# Designing a minibinder against UPF0102 protein AUK05_03195

A proline, set between an isoleucine and a phenylalanine in a loop, is the landmark of this site on UPF0102 protein AUK05_03195 from Candidatus Shapirobacteria. Beside it lies a helix that presents both hydrophobic and charged side chains. The binder is a 63-residue pair of helices. All structures and binding outcomes here come from computation, not measurement.

Target sequence: MRIKEENFNKGRYGEKMALEYLLKKGYELIDQNYSIKIPFKGEIDLIMRDKDRLVFVEVKYKYNDRLGVPEEMIDKRKISKIKRVAEIYIVLNKPTEEKFRIDAVCILGDQIKHYQNLY

Starting binder: QENEERMKRLIKRIEMVLRLFREVREEARKGGSNSEEAIEMFETLKKILEQLMEELKKLKEKQ

Predicted structure:
């Protein structure tokens, strides 16, 4: 029984599912769990490439819908913060992609929904 | 025209760099636990800004 690892890695489980889903859609992985401390604390779950576009992905996972659906965890404040972190990533890494977007992958149990262009 | 679009994107990126430069400079001046990382990022941003300004100069010379 893998009780301790499963409990510790539930957030990682959702990210793994989202990554596998996006890879199957033909996206390429650029980075995972990108974080900054300066000028503020922020993070991005997945940074992917879809053709010539950089895709910054927020992953939301819920085991079931007892406390609402994962889409309810995505609001304007969170998207705005993700956008700011993405802009900092672009400044510091000068990626070759000229366009970017912000997506969310919402997972409820085994059900995956991919929301594109949230910003 | 393509050069106008490149110049607009370049100016927008310079503005993003300048905004970040000011924020990071403020963190570096505080002297807290993040000050060494802020100083390193500040120096990195100076180099990036110099490169972007040189690119802008070259685009203006083509006009």
């Amino acid at each position: 029984m893998r009780i301790k690892e499963e409990n510790f890695n539930k957030g990682r489980y959702g990210e793994k599912m989202a990554l596998e889903y996006l890879l199957k859609k033909g996206y390429e992985l650029i980075d995972q769990n990108y974080s900054i401390k300066i000028p503020f604390k922020g993070e991005i779950d997945l940074i992917m490439r879809d053709k010539d576009r950089l895709v910054f992905v927020e992953v939301k996972y819920k085991y079931n819908d007892r406390l609402g659906v994962p889409e309810e965890m995505i609001d304007k404040r969170k998207i705005s913060k993700i956008k700011r972190v993405a802009e900092i990533y672009i400044v510091l890494n000068k990626p070759t992609e000229e366009k970017f977007r912000i997506d969310a992958v919402c997972i409820l149990g085994d059900q995956i929904k991919h929301y594109q262009n949230l910003y | 025209q393509e050069n106008e679009e490149r110049m607009k994107r370049l100016i927008k990126r310079i503005e993003m760099v300048l905004r970040l430069f000011r924020e990071v400079r403020e963190e570096a001046r505080k002297g807290g636990s993040n000050s060494e990382e802020a100083i390193e990022m500040f120096e990195t941003l100076k180099k990036i800004l110099e490169q972007l300004m040189e690119e802008l100069k070259k685009l203006k010379e083509k006009q």

At the start, binder helix 1 runs along the target helix, with M16, V17 and L20 against target V91. L20 also reaches the loop proline, P39, and helix 2 meets target I38 and L92. Every mutation is in the binder, and each variant is built on and compared with the working design, the best so far.

## Variant 1

The variant with E to R at position 5, V to T at position 17 and E to S at position 23 is predicted to bind more strongly than the starting design.

All three lie in helix 1. Position 5 has no steady target contact before or after, and T17 rests on target V91 as valine did. S23 keeps the contact with target P39 but gives up the salt bridge to R84. Meanwhile binder R19 leaves the like-charged R84 and pairs with target E87, and binder R13 and M16 gain packing on I90. This better charge pairing may explain the gain, though no single mutation can be credited. The variant becomes the working design.

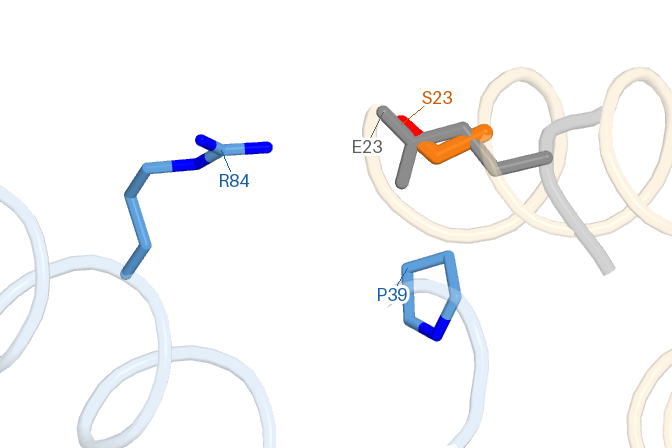
E to S at position 23 beside target P39 and R84, with the old side chain gray, the new one orange and target residues blue. The close-ups each come from a single predicted structure, whose polar contacts are dashed; a bond that most other predictions lack is treated as absent in the text.

## Variant 2

The mutations are R to H at position 13, L to H at position 20 and E to K at position 37. The predicted outcome is a large loss of affinity.

No reliable binding pose emerges. In the working design, R13 packs on target I90, L20 on P39, I88 and V91, and E37 on I38. A polar histidine probably suits the hydrophobic surroundings of position 20 poorly, but the other mutations may contribute.

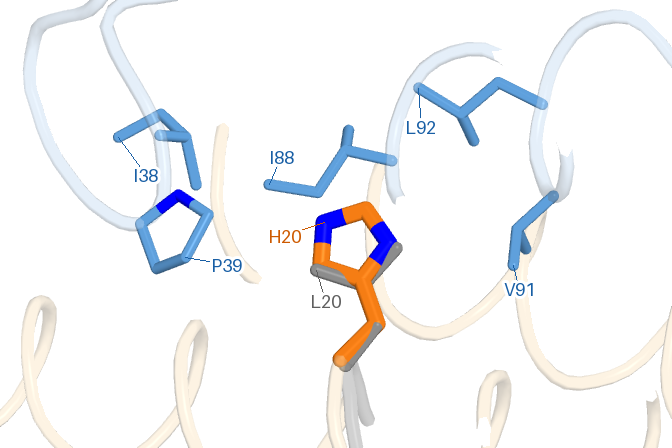
L to H at position 20, laid onto the earlier pose, with target I38, P39, I88, V91 and L92.

## Variant 3

The binder is changed by L to F at position 20, M to F at position 41 and Q to P at position 51. What follows for predicted binding is severe impairment.

The complex has no convincing arrangement. L20 and M41 both faced the target's I38–P39 loop, where two rings may crowd each other. Proline also removes the side chain that hydrogen-bonded to target K94 and could distort helix 2.

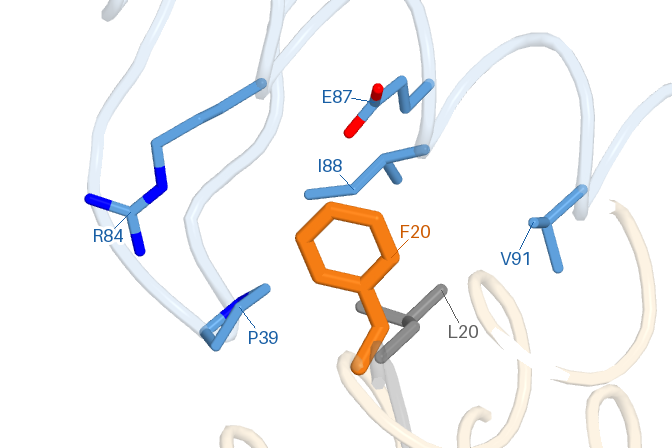
L to F at position 20, with target P39, R84, E87, I88 and V91.

## Variant 4

L to D at position 20 with T to E at position 44 leads to a steep fall in predicted affinity.

The binder's placement is again uncertain. T44 had no steady target contact, so position 20 is the likelier cause: burying a carboxylate against target P39, I88 and V91 would be costly. None of the mutations in variants 2 to 4 is kept.

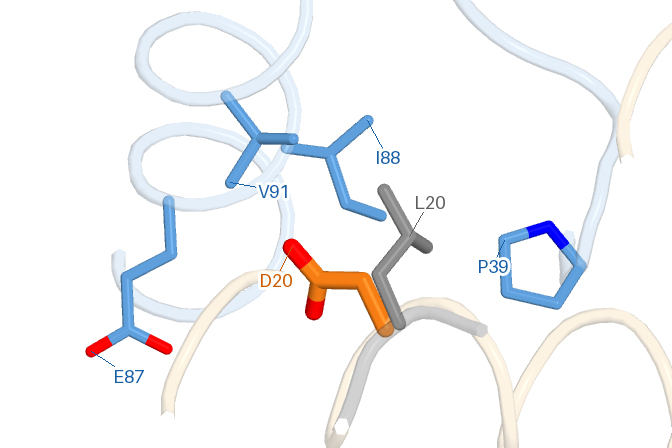
L to D at position 20, laid onto the earlier pose, with target P39, E87, I88 and V91.

## Variant 5

With A to L at position 38 and T to Q at position 44, the binder is predicted to bind more strongly than the working design.

Both sit in helix 2. Binder L38 packs on target I38 as alanine did, but offers more hydrophobic surface. Q44 just grazes target L92, while binder V24 loses contact with I38. Fuller coverage by helix 2 is a plausible explanation, although the contacts change little. Both mutations are carried forward.

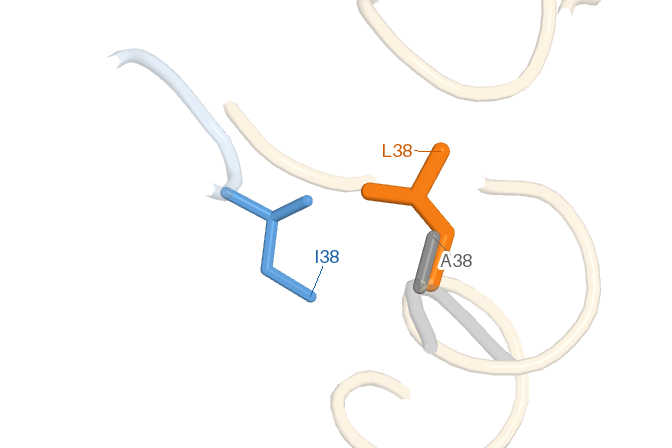
A to L at position 38, with target I38.

## Variant 6

This variant carries L to A at position 20, E to D at position 26 and M to F at position 41. The predicted outcome is a gain of affinity.

A20 only brushes target I88, giving up most of leucine's packing. Across in helix 2, F41 extends from methionine's contact with target I38 to cover P39, I88 and L92 as well. Position 26 stays off the interface. Binder M16 gains target F100 and S23 gains F40, while T17 loses V91 and R19 comes near the like-charged K83.

The small alanine seems to make room for the ring. That would fit variant 3, where F41 was paired with a bulky F20, though the proline there clouds the comparison. This becomes the working design.

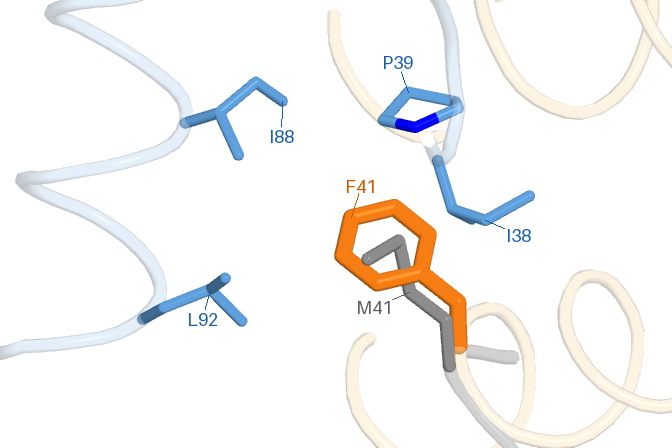
M to F at position 41, with target I38, P39, I88 and L92.

## Variant 7

The binder takes R to F at position 13, E to I at position 37 and F to V at position 41. Predicted binding is badly impaired.

No dependable pose is found. In the working design, R13 packs on target I90 and hydrogen-bonds to the backbone of P95 and E97, bonds a phenylalanine side chain cannot make. Valine is probably too small to replace F41, and the E37 contact with target I38 is altered too.

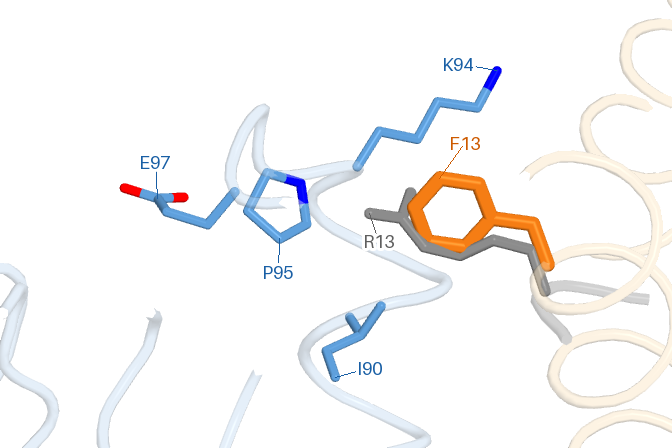
R to F at position 13, with target I90, K94, P95 and E97.

## Variant 8

R to K at position 9, R to Q at position 13 and M to T at position 16 give a large drop in predicted affinity.

K9 still touches target E98 but loses the salt bridge. Q13 holds no steady contact. T16 keeps target E87 and picks up V91, but lets go of I90 and F100. Binder Q51 also loses its bond to K94. Shorter side chains along helix 1 apparently cannot reach the same partners.

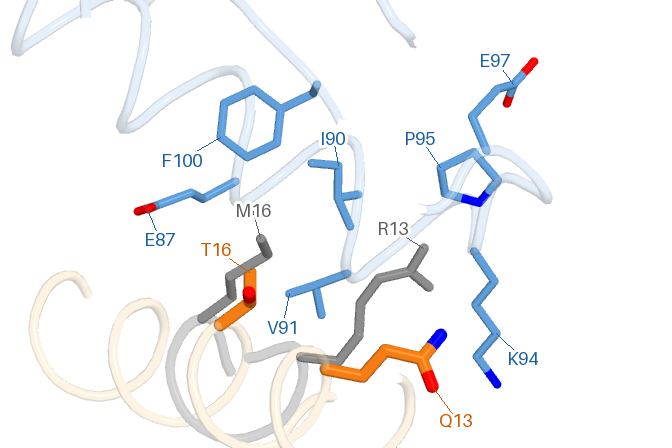
M to T at position 16 and R to Q at position 13, with target E87, I90, V91, K94, P95, E97 and F100.

## Variant 9

The variant with R to K at position 5, R to Y at position 19 and E to D at position 37 is predicted to be a much weaker binder.

In the working design R5 pairs with target E98, whereas K5 finds no lasting partner. Y19 trades the salt bridge with target E87 for a glancing contact, and D37 still packs on I38. The lost charge pairs probably outweigh any relief from removing arginine near target K83.

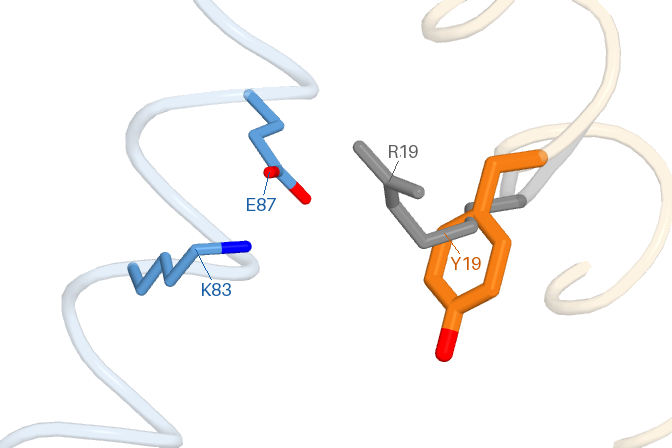
R to Y at position 19, with target K83 and E87.

## Variant 10

The mutations are R to K at position 19, L to I at position 38 and L to R at position 45. A large loss of affinity is predicted.

The binder has no well-defined placement. L45 lay at the edge of target V91, and arginine brings a charge to that hydrophobic spot. Lysine may not reproduce the pairing of R19 with target E87, and isoleucine reshapes the contact of binder L38 with P39. Their effects cannot be separated.

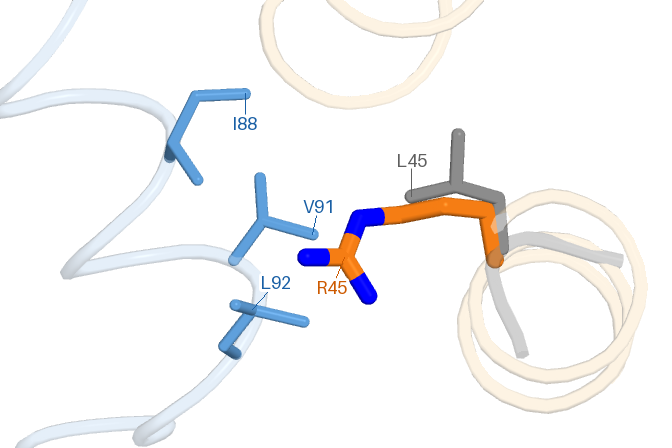
L to R at position 45, laid onto the earlier pose, with target I88, V91 and L92.

## Variant 11

The binder is changed by R to F at position 13, L to I at position 38 and I to F at position 48. Severe impairment of binding is predicted.

No trustworthy pose results, this time with F41 intact. Losing the backbone bonds of R13 is a likely factor, though F48 may also be too bulky where isoleucine rested on target V91, and position 38 changes shape beside P39.

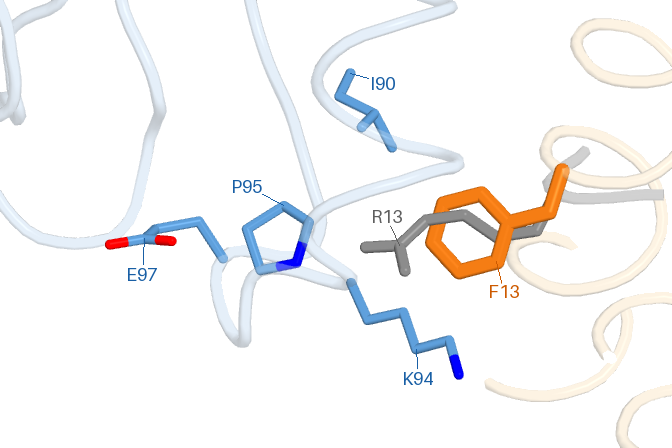
R to F at position 13, laid onto the earlier pose, with target I90, K94, P95 and E97.

## Variant 12

S to P at position 23, E to I at position 27 and L to I at position 45 lower predicted affinity sharply.

P23 keeps the packing on target P39 and F40 but loses serine's hydrogen bond to R84, and may bend helix 1. I27 sits more firmly on P39, while I45 only skims V91 and L92. Farther along the helix, binder R5 loses target E98 and M16 loses F100. New packing on V91 and K94 does not appear to compensate.

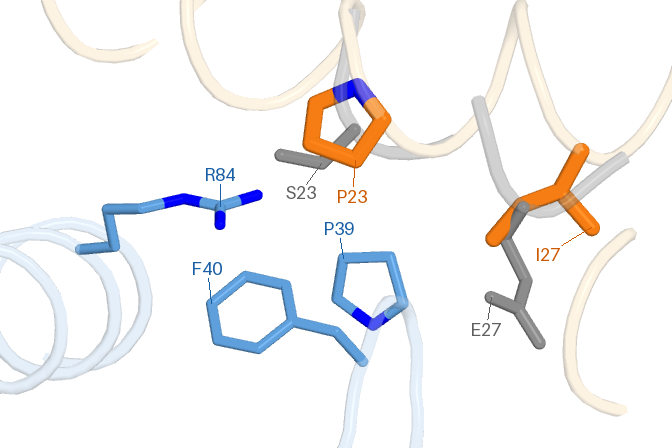
S to P at position 23 and E to I at position 27, with target P39, F40 and R84.

## Variant 13

With R to L at position 9, R to Q at position 13 and F to W at position 41, the binder is expected to be far weaker than the working design.

W41 reaches the same target residues as phenylalanine, although binder L38 loses P39. L9 touches target E98 without a salt bridge, and Q13 again has no stable partner. The missing arginines look more responsible than the larger ring.

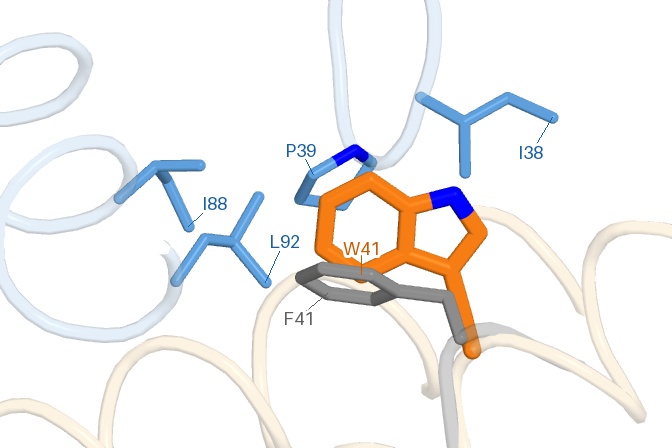
F to W at position 41, with target I38, P39, I88 and L92.

## Variant 14

This variant combines R to N at position 13, E to I at position 37 and I to L at position 48. The predicted outcome is a heavy loss of affinity.

The pose is left unresolved. Asparagine can donate hydrogen bonds but is probably too short to reach the backbone of target P95 and E97. The other mutations alter side chains that packed on target I38 and V91, and may share the cost.

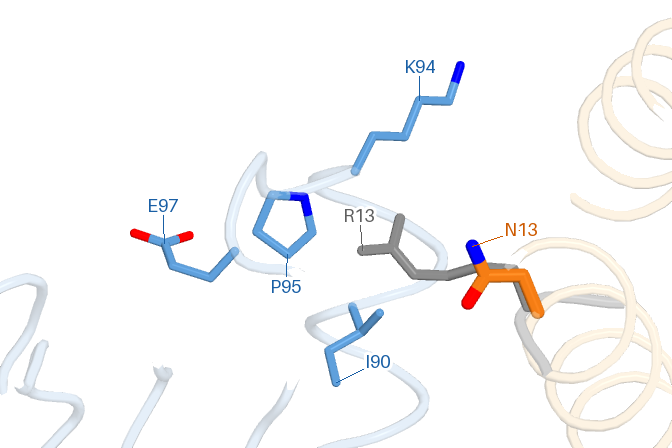
R to N at position 13, laid onto the earlier pose, with target I90, K94, P95 and E97.

## Variant 15

The binder takes R to A at position 29 and Q to E at position 51. There is essentially no net effect on predicted binding.

Position 29 has no steady target contact either way. E51 turns the hydrogen bond with target K94 into a salt bridge, perhaps gaining little because surface charges are already well solvated. The working design stays unchanged.

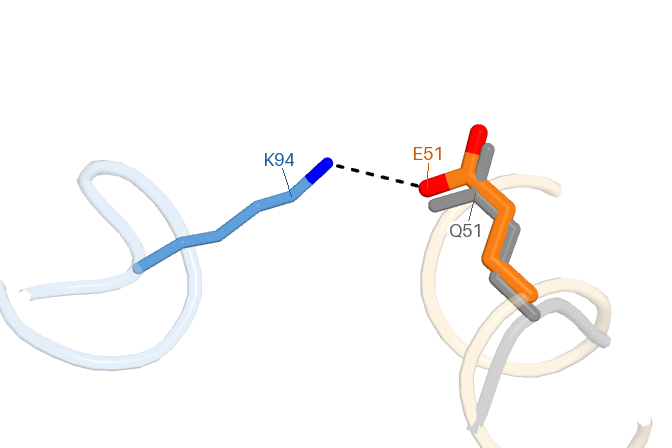
Q to E at position 51, with target K94.

## Variant 16

R to H at position 13, R to M at position 19 and Q to R at position 44 bring a large fall in predicted affinity.

H13 leans on target K94 instead of packing on I90 and bonding to the loop backbone. Neutral M19 loses the salt bridge to E87, while R44 packs on L92 like glutamine. Binder M16 and S23 also lose target F100 and R84 respectively, suggesting that helix 1 loosens.

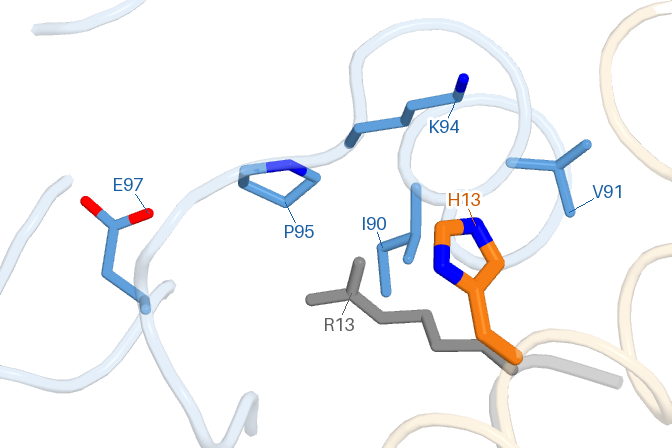
R to H at position 13, with target I90, V91, K94, P95 and E97.

## Variant 17

The variant with R to Q at position 5, R to K at position 13 and A to V at position 20 is predicted to bind much more weakly.

Q5 loses target E98. K13 keeps the charge but has no steady contact, which suggests that arginine's branched hydrogen-bonding tip matters. V20 packs on target E87 and I88, while binder F41 loses I88 and S23 leaves P39 and F40. Even valine may intrude on the space the ring uses.

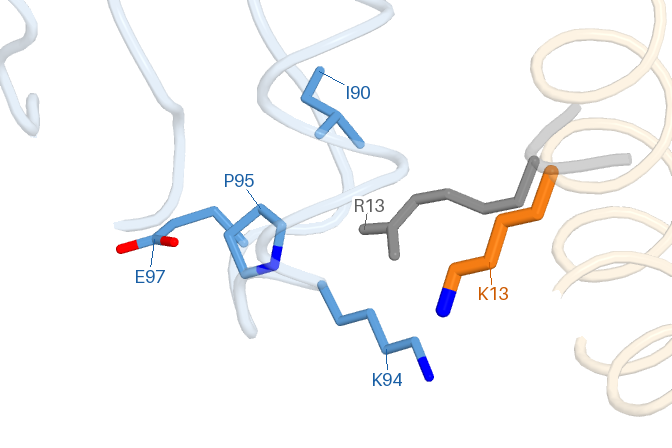
R to K at position 13, with target I90, K94, P95 and E97.

## Variant 18

The mutations are R to Y at position 9, R to A at position 13 and F to I at position 41. The predicted outcome is a large loss of affinity.

The binder adopts a different pose. Y9 lies on target S80 and K83 instead of E98, A13 moves to F40, and I41 retains only I38. Removing anchors from both helices probably leaves too little to hold the original orientation.

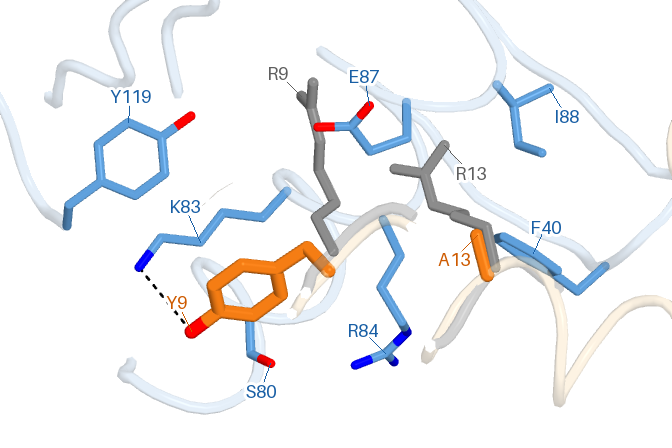
R to A at position 13 and R to Y at position 9, the old binder laid onto the new pose, with target F40, S80, K83, R84, E87, I88 and Y119.

## The final design

Variant 6 is the best overall and includes the mutations of variants 1 and 5. It is predicted to bind far better than the start, with a confidently modelled interface.

Final binder: QENERRMKRLIKRIEMTLRAFRSVRDEARKGGSNSEELIEFFEQLKKILEQLMEELKKLKEKQ

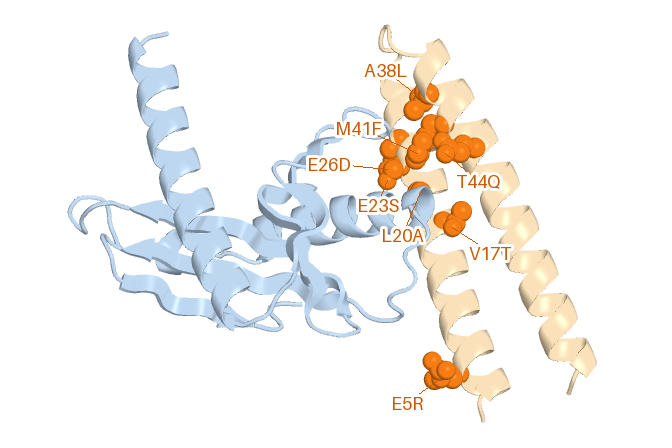
The final complex, target pale blue and binder pale orange, with side chains that differ from the start as orange spheres.

## What this target wants

The predictions favor an aromatic ring at binder position 41, covering target I38, P39, I88 and L92, paired with a small alanine at position 20. Around this core, binder L38 packs on target P39, N34 and E37 on I38, Q44 on L92 and I48 on V91. M16 spans target E87, I90 and F100, and S23 fits against P39 and F40 while hydrogen-bonding to R84.

They also favor arginines along helix 1: R5 and R9 for target E98, R19 for E87, and R13 for I90 and the backbone of P95 and E97. Every variant replacing R13 is predicted to be far weaker, although each carries other mutations too. Position 51 appears to accept glutamine or glutamate opposite target K94.

The predictions argue against swapping these arginines even for lysine, placing charge at positions 20 or 45, using large rings at both 20 and 41, and putting proline in either helix. Because the mutations were tested in groups, these preferences are inferences.